Client: A tryptophan on one of the target's strands stands out at this site. The target is a DUF2293 domain-containing protein from Thiocapsa bogorovii, and the binder is a helical minibinder of 75 residues.

Target sequence: MNKEANKIKSDLKVFITTRESSCGECGEDLGRKAWITLEKDRGALCLSCADLDHLVFLPSGDAALTRRARKYSMLSAVVLKWSRARKRYERQGLLVEDQALEQAERECLADSEVRARRKNER

Starting binder: SAELYRRIIRALRRARTSEELARVVREAVRALRRVDKDAARDLFRVYRRYEGEELEIAKYALIQYIYDELDAASQ

Predicted structure:
Amino acid sequence: MNKEANKIKSDLKVFITTRESSCGECGEDLGRKAWITLEKDRGALCLSCADLDHLVFLPSGDAALTRRARKYSMLSAVVLKWSRARKRYERQGLLVEDQALEQAERECLADSEVRARRKNER
Amino acid sequence: SAELYRRIIRALRRARTSEELARVVREAVRALRRVDKDAARDLFRVYRRYEGEELEIAKYALIQYIYDELDAASQ
């Protein structure tokens, strides 16, 4: 029994490859710069076989948008890419459901409208 | 050498448990120290960073690092 496996609330992880591989389920040649998951016993899986190919990518950089999109998305994954110089995986952004991202965007725009209105009331 | 790096990759792929992975890494670090102490230190550091992760993630990170070293050795 692995205590690290008990962190089930951690996001799923998606990796951007830098070397050729093949999908452990469908056998598709993934090439370089493919997006994969890593699964026990199956190894690398393409996003289609991992049931993640309907998600949309939100790059890192907007904390409020990212927090909201993650909150509204039932399924999300952290996107990681190997850094040769730093010898570690580094976060690139988040995969989220399209409708969750749209909801998050609407809320961010509503906040912008409230701020603009308050500015005009001065 | 390139042959050593390829042998390490094969051993990493074969590990099926965290205990097996630790053993493979210990042996790989020991072998690397004889030819490249910096590579051995860096392999140890990558292992320490990922030893708490799921096995497949730890294996993938270690294999990626060794491929980086194999590429450098082939130039």
């Amino acid at each position: 029994m692995n205590k690290e496996a008990n962190k089930i609330k951690s996001d799923l992880k998606v990796f951007i490859t830098t070397r050729e591989s093949s999908c452990g389920e469908c056998g598709e040649d993934l090439g370089r710069k493919a997006w994969i998951t890593l699964e026990k016993d199956r190894g690398a899986l393409c996003l289609s076989c991992a049931d993640l190919d309907h998600l949309v990518f939100l790059p890192s950089g907007d904390a409020a948008l990212t927090r909201r999109a993650r909150k509204y998305s039932m399924l999300s994954a952290v996107v990681l890419k190997w850094s040769r110089a730093r010898k570690r995986y580094e976060r690139q952004g988040l995969l989220v459901e399209d409708q969750a991202l749209e909801q998050a965007e609407r809320e961010c725009l509503a906040d912008s409208e409230v701020r603009a209105r308050r500015k005009n009331e001065r | 050498s390139a042959e050593l790096y390829r042998r390490i990759i094969r051993a990493l792929r074969r590990a099926r448990t965290s205990e097996e992975l630790a053993r493979v890494v210990r042996e790989a670090v020991r072998a690397l120290r004889r030819v490249d102490k910096d590579a051995a230190r860096d392999l140890f550091r990558v292992y320490r960073r990922y030893e708490g992760e799921e096995l497949e993630i730890a294996k993938y990170a270690l294999i990626q690092y060794i491929y980086d070293e194999l590429d450098a050795a082939s130039q």

How do they meet?

Consultant: Every structure and binding effect here is a model's prediction, and none is an experimental finding. That tryptophan, W82, is met by the binder's third and fourth helices. The target also presents Y89, a hydrophobic patch of F15, I36 and L38, and basic residues including K13, R19, R84, K87 and R88. Each trial is compared with the reference, the best design so far.

Client: Would V to A at position 46, with A to Y at position 61, tighten or loosen the grip?

Consultant: Loosen it, by prediction. In the reference, binder V46 rests on target W82 and binder A61 on target Y89, but the variant has no reliable placement. Alanine may leave a gap, or tyrosine may crowd a spot suited to a methyl group.

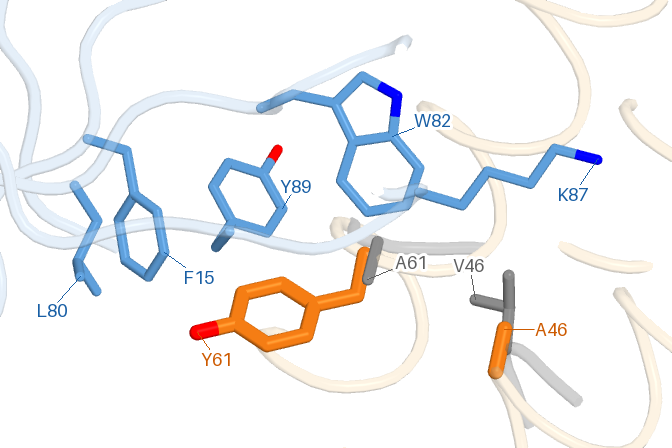
A to Y at position 61 and V to A at position 46 near target W82 and Y89, with old side chains gray, new ones orange and target residues blue. Here and below, any dashes link polar atoms that lie close in one sampled model; the text counts only contacts that most of the models share.

Client: After L to F at position 43, E to P at position 54 and Q to N at position 64, does binding go down?

Consultant: No, predicted binding stays about level. Positions 43 and 54 make no lasting target contact. The shorter N64 stays against target W82 but loses the hydrogen bond to T18. Binder Y60 gains target F15, and A61 gains W82 and a backbone hydrogen bond to Y89, while D42 loses its salt bridge to K87 and Y65 leaves W82. These changes may cancel, and the starting design remains the reference.

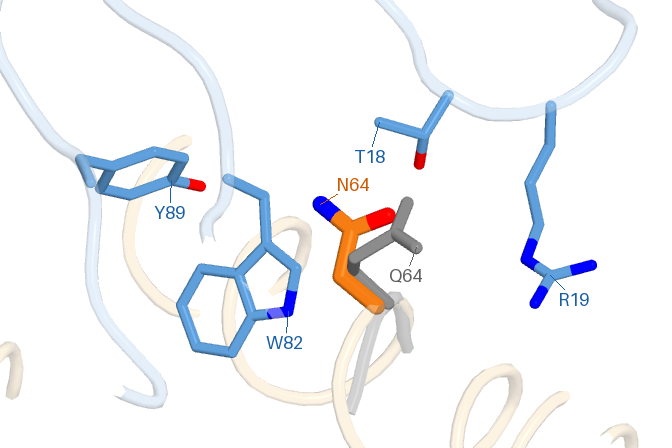
Q to N at position 64, with target T18, R19, W82 and Y89.

Client: Would A to G at position 61 and D to N at position 68 compromise the hold?

Consultant: Yes, the predicted hold is weaker, and the pose is uncertain. Glycine removes the methyl group touching target Y89. Binder D68 hydrogen-bonds to target W82 and lies against R84, so neutralizing it may cost attraction in a basic neighborhood.

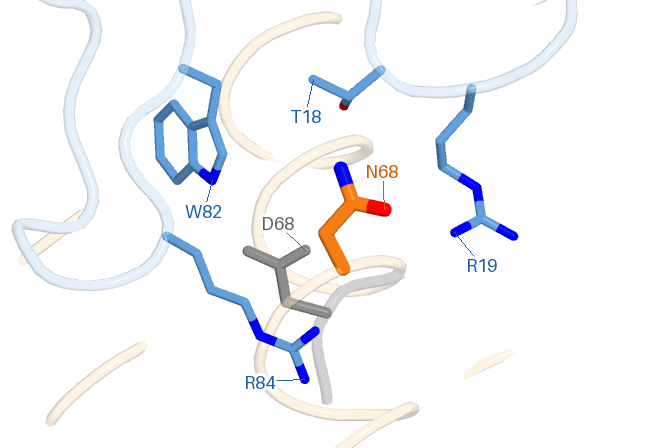
D to N at position 68, overlaid on the earlier design's pose, with target R19, W82 and R84.

Client: With V to M at position 46 and Y to L at position 60, does the variant bind less or more avidly?

Consultant: Less avidly, the prediction says, with no dependable binding mode. Binder Y60 spans target I36, L38 and Y89, which leucine may cover less well. Methionine might also fit against W82 less neatly than compact valine.

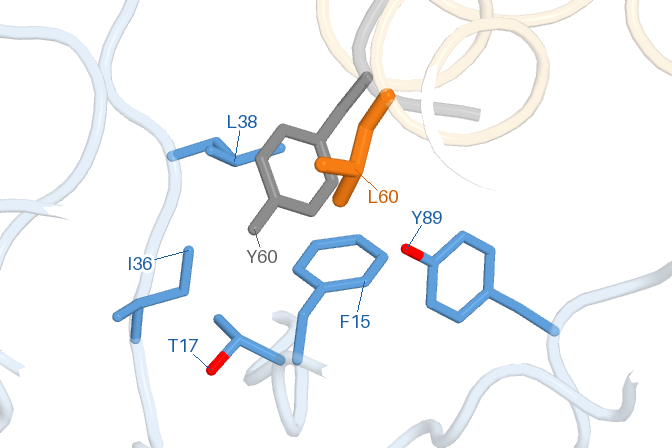
Y to L at position 60, with target F15, I36, L38 and Y89.

Client: Label L to I at position 12, plus A to G at position 28, as gain, loss or neutral.

Consultant: A predicted gain, and this becomes the reference. The positions lie in the binder's first and second helices and make no steady target contact before or after, so contacts do not explain the result.

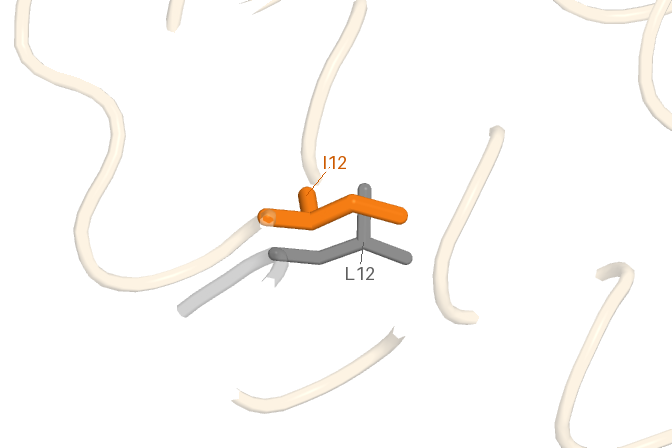
L to I at position 12, with no target residue near enough to draw.

Client: Would E to P at position 54 and Y to H at position 60 tighten or loosen the grip?

Consultant: Loosen it greatly, as modelled, leaving no trustworthy pose. Histidine offers less surface than Y60 to target I36, L38 and Y89. Binder E54 has no steady partner, but proline could constrain its loop. Neither mutation can be singled out.

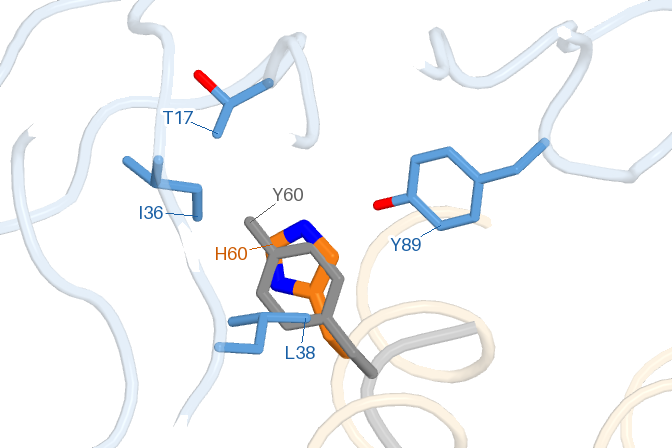
Y to H at position 60, with target I36, L38 and Y89.

Client: Does binding fall after E to Y at position 56, A to M at position 61 and Y to D at position 67?

Consultant: Yes, predicted binding falls sharply and the arrangement is unresolved. In the reference, binder E56 touches target K40, A61 touches Y89, and Y67 lies along R19 with a backbone hydrogen bond to it. Losing an acid near lysine could hurt, as could a bulkier residue against Y89.

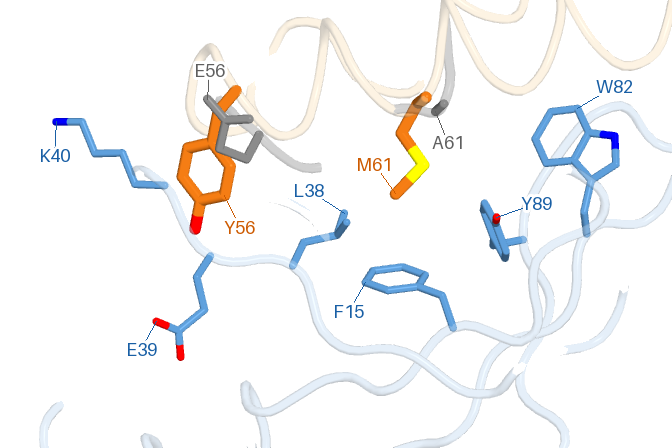
E to Y at position 56 and A to M at position 61, with target L38, K40, W82 and Y89.

Client: Are E to D at position 53 and D to P at position 71 likely to compromise the hold?

Consultant: Yes, severely, according to the prediction, which cannot place the binder with confidence. Both original residues form salt bridges, binder E53 with target K13 and D71 with R19. Aspartate keeps the charge but shortens the reach, while proline removes the charge and tends to disrupt a helix.

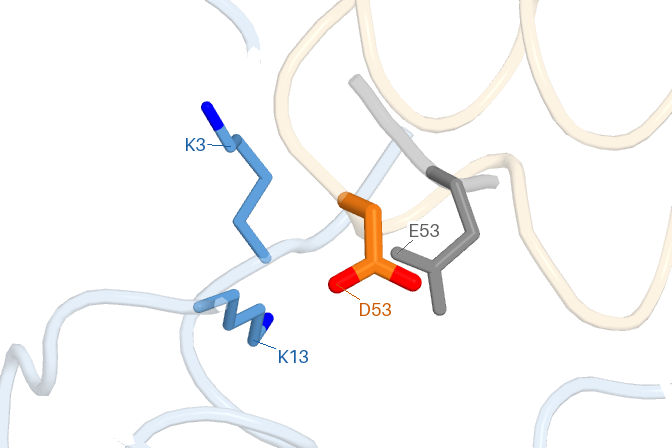
E to D at position 53, with target K3 and K13.

Client: Do E to P at position 54 and Q to N at position 64 make it bind less or more avidly?

Consultant: Much less avidly, by prediction, with no settled pose. Binder Q64 reaches target T18 and W82, whereas E54 has no steady contact. The same pair was tolerated alongside F43 in the starting design, so the surrounding sequence seems to matter in a way the contacts do not explain.

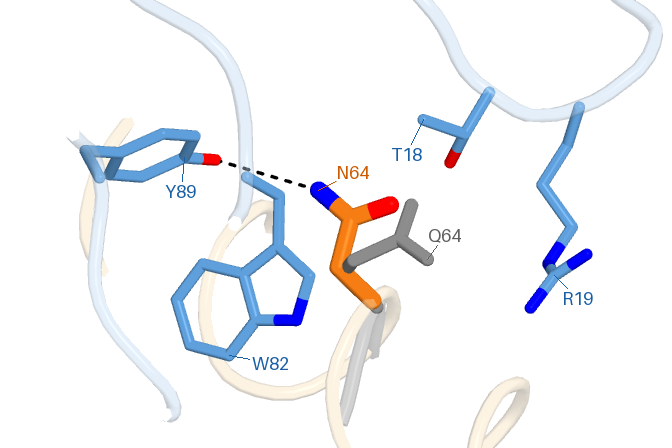
Q to N at position 64, with target T18, R19, W82 and Y89.

Client: Is Q to H at position 64, with Y to E at position 67, a gain, a loss or neutral?

Consultant: A large predicted loss, and the docking is uncertain. A rigid histidine may not reproduce the fit of binder Q64 between target T18 and W82. Glutamate could in principle pair with target R19, but it gives up the ring that lies along that arginine.

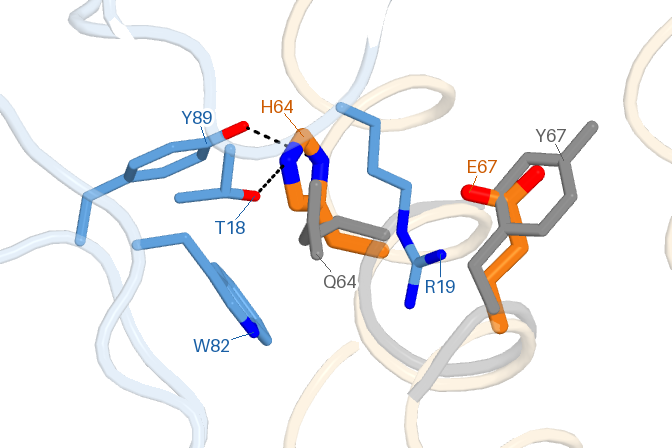
Q to H at position 64 and Y to E at position 67, with target T18, R19 and W82.

Client: Would Y to K at position 50 and D to Q at position 68 tighten or loosen the grip?

Consultant: The modelled grip loosens greatly, and no clear pose emerges. Binder Y50 presses on target Y89 and hydrogen-bonds to its backbone. Lysine trades that ring for a positive charge, and glutamine removes the acid beside target W82 and R84. Both plausibly suit this basic surface poorly.

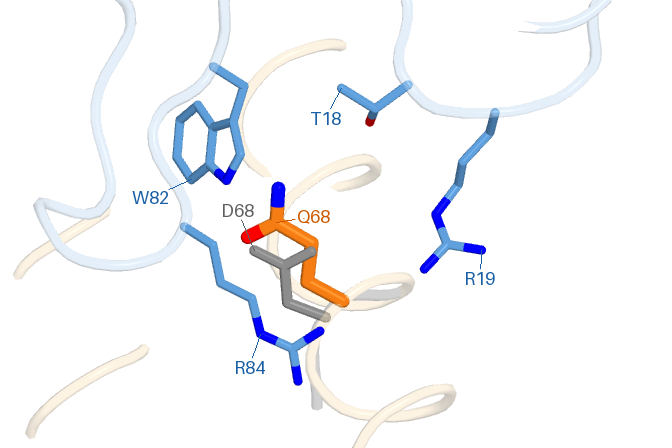
D to Q at position 68, overlaid on the earlier design's pose, with target R19, W82 and R84.

Client: After Y to S at position 50 and Y to M at position 60, does binding drop?

Consultant: Yes, it is predicted to drop steeply, with the binder's position in doubt. Both of the binder tyrosines touching target Y89 go at once. Serine has a hydroxyl but probably lacks the reach, and methionine offers no flat face to target I36 and L38.

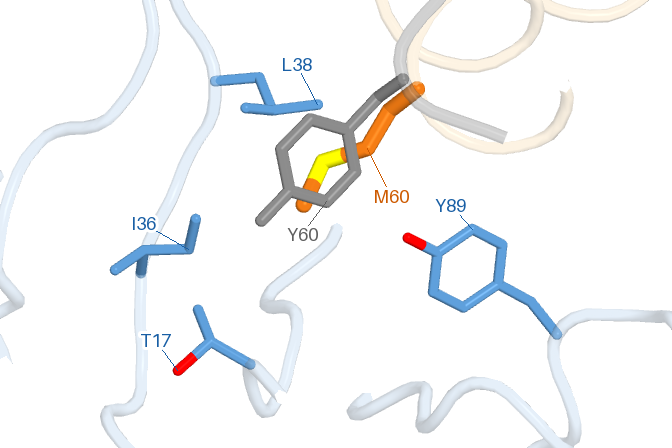
Y to M at position 60, with target I36, L38 and Y89.

Client: Would E to V at position 53 and Q to F at position 64 compromise the hold?

Consultant: Yes, the expected hold is far weaker, with no convincing placement. Valine cannot form the salt bridge to target K13. Phenylalanine cannot replace the hydrogen bond to target T18 and may be too bulky beside W82.

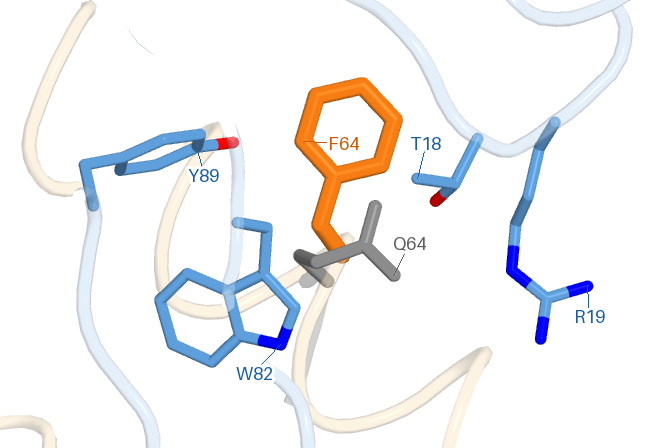
Q to F at position 64, overlaid on the earlier design's pose, with target T18, W82 and Y89.

Client: With Y to Q at position 50, Q to Y at position 64 and D to Y at position 71, is binding less or more avid?

Consultant: Far less avid, as computed, and the complex is poorly defined. The variant gives up the ring against target Y89 and the acid paired with R19. It is also another unfavorable variant with a ring at position 64, which suggests limited room by W82, although other mutations accompany each case.

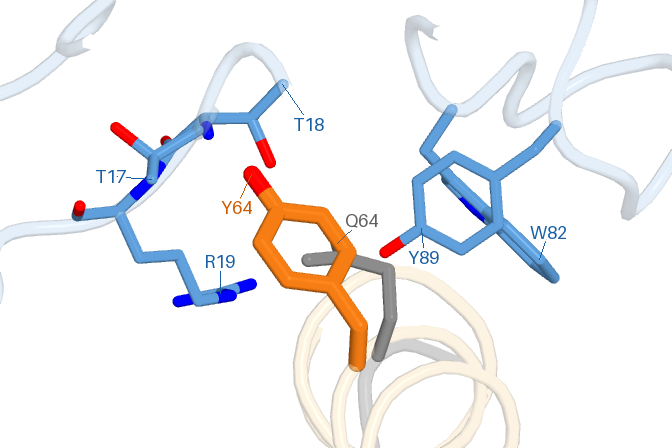
Q to Y at position 64, overlaid on the earlier design's pose, with target T18, W82 and Y89.

Client: How would you label R to G at position 45, Q to N at position 64 and Y to G at position 67: gain, loss or neutral?

Consultant: A large predicted gain, and all three join I12 and G28 in the reference. Position 45 has no steady target contact. Binder N64 keeps target W82 but drops the bond to T18, and G67 only grazes R19. Meanwhile binder Y50 and A61 gain contact with W82, and the I57 backbone hydrogen-bonds to Y89. Smaller side chains may let the helices settle closer to those target rings, though no single mutation can take the credit.

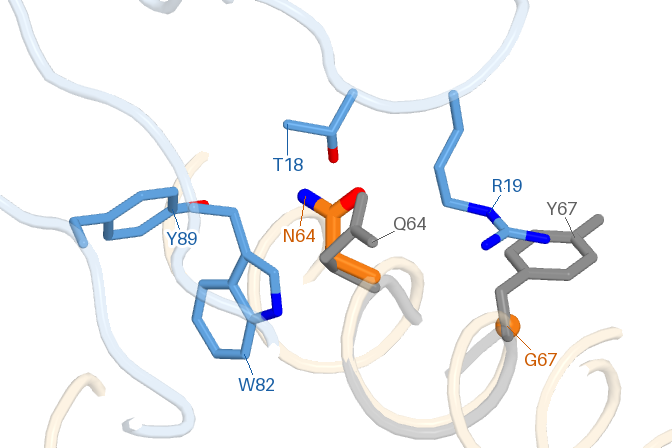
Q to N at position 64 and Y to G at position 67, with target T18, R19, W82 and Y89.

Client: Would R to Y at position 49, Y to S at position 60 and E to I at position 69 tighten or loosen the grip?

Consultant: Loosen it markedly, the model predicts. Binder Y49 still touches target R88 and avoids the like-charge pairing, but loses the hydrogen bond to the K87 backbone. S60 and N64 hydrogen-bond to target Y89, yet position 60 no longer packs against F15, L38 or Y89. Binder V46 and Y50 leave W82, I57 loses its bond to Y89, and position 69 stays out of steady contact. The new polar bonds apparently cannot replace so much packing.

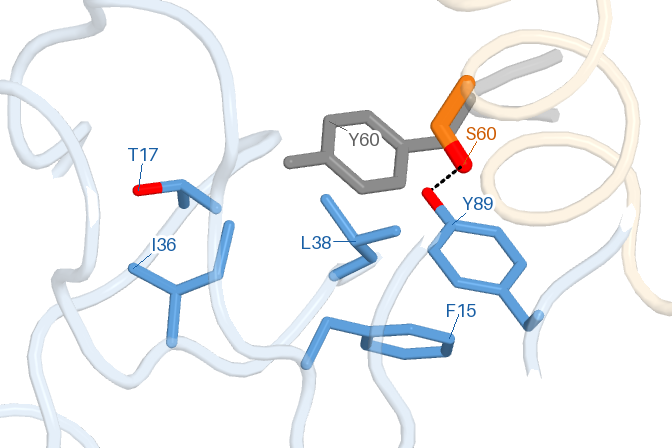
Y to S at position 60, with target F15, L38 and Y89.

Client: Does binding go down after D to Y at position 42 and Y to L at position 60?

Consultant: Yes, a long way down in the prediction. Binder Y42 still touches target K87, but without a complementary charge. L60 keeps target L38 and Y89 and loses F15. Although N64 gains a hydrogen bond to Y89, the I57 and A61 backbones lose theirs, and A61 stops packing on that ring. A poorer seat around Y89 may contribute.

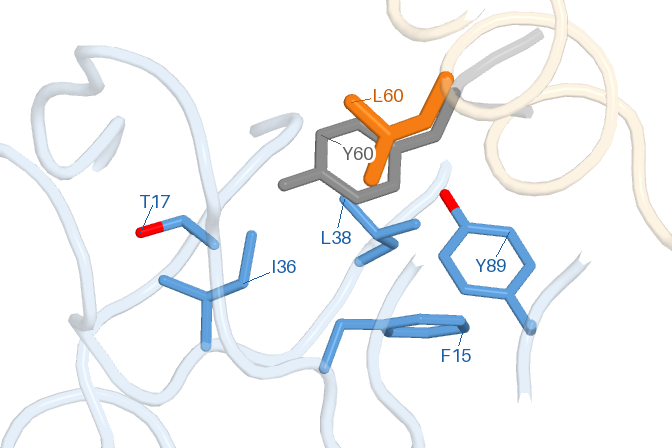
Y to L at position 60, with target F15, L38 and Y89.

Client: Would D to K at position 42 and Y to F at position 50 compromise the hold?

Consultant: Yes, heavily, by prediction, and no pose is credible. Lysine puts a positive charge where binder D42 meets target K87. Phenylalanine keeps a ring for target W82, R88 and Y89, but lacks the hydroxyl for bonding to the Y89 backbone. Either could be responsible.

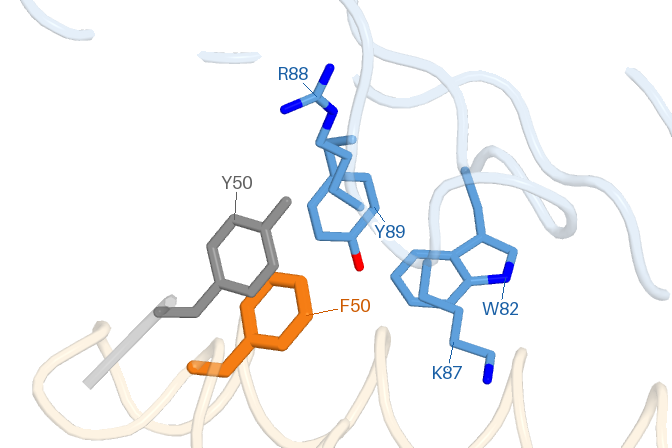
Y to F at position 50, with target W82, K87, R88 and Y89.

Client: Do A to V at position 39 and Y to H at position 60 make it bind less or more avidly?

Consultant: More avidly, as predicted, and both are carried forward. Position 39 makes no steady target contact. Binder H60 keeps target L38 and trades packing on F15 and Y89 for a hydrogen bond to Y89. N64 also bonds to Y89, while the I57 backbone lets go. Histidine may work by combining packing with a polar bond, but it also appeared with P54 in a much poorer variant, so its benefit may depend on context or owe something to V39.

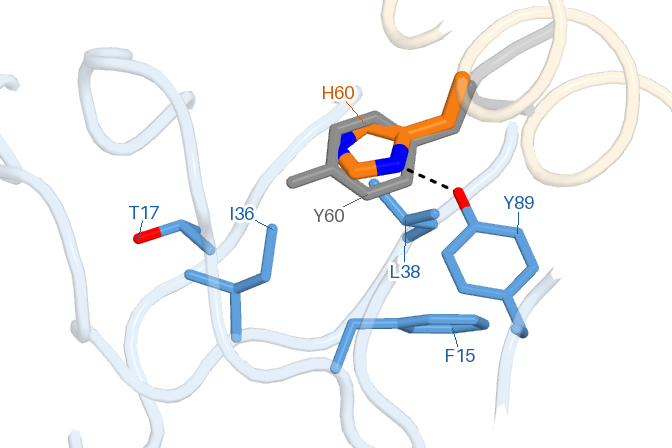
Y to H at position 60, with target F15, L38 and Y89.

Client: Which design is best overall?

Consultant: That last one, carrying I12, G28, V39, G45, H60, N64 and G67. It is predicted to bind far better than the start, with a confidently modelled interface.

Final binder: SAELYRRIIRAIRRARTSEELARVVREGVRALRRVDKDVARDLFGVYRRYEGEELEIAKHALINYIGDELDAASQ

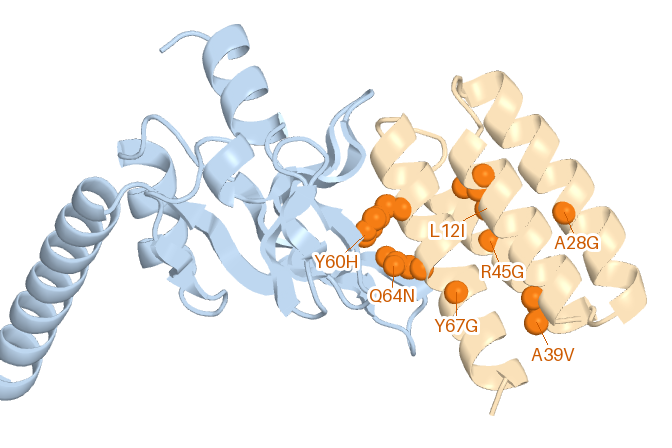
The whole final complex, with the target pale blue, the binder pale orange and side chains that differ from the start as orange spheres.

Client: What does this target want from a binder?

Consultant: The predictions favor a close fit around target W82 and Y89. On the binder, that means compact V46 and A61, a tyrosine at 50 for packing and backbone bonding, and a small amide at 64. Binder I57 covers target F15 and L38, and position 60 does best with a polar ring, histidine in the final setting. Glycine at 67 suffices for a backbone bond to R19.

Around that core, they favor acids facing the target's basic residues: D42 by K87, E53 by K13, and D68 and D71 by R19, with binder R49 bonding to the K87 backbone. They disfavor combinations that remove those acids, replace Y50, put bulk at 61 or rings at 64, or strip the ring from 60. Since mutations always came in groups, these preferences are inferences about combinations more than verdicts on single residues.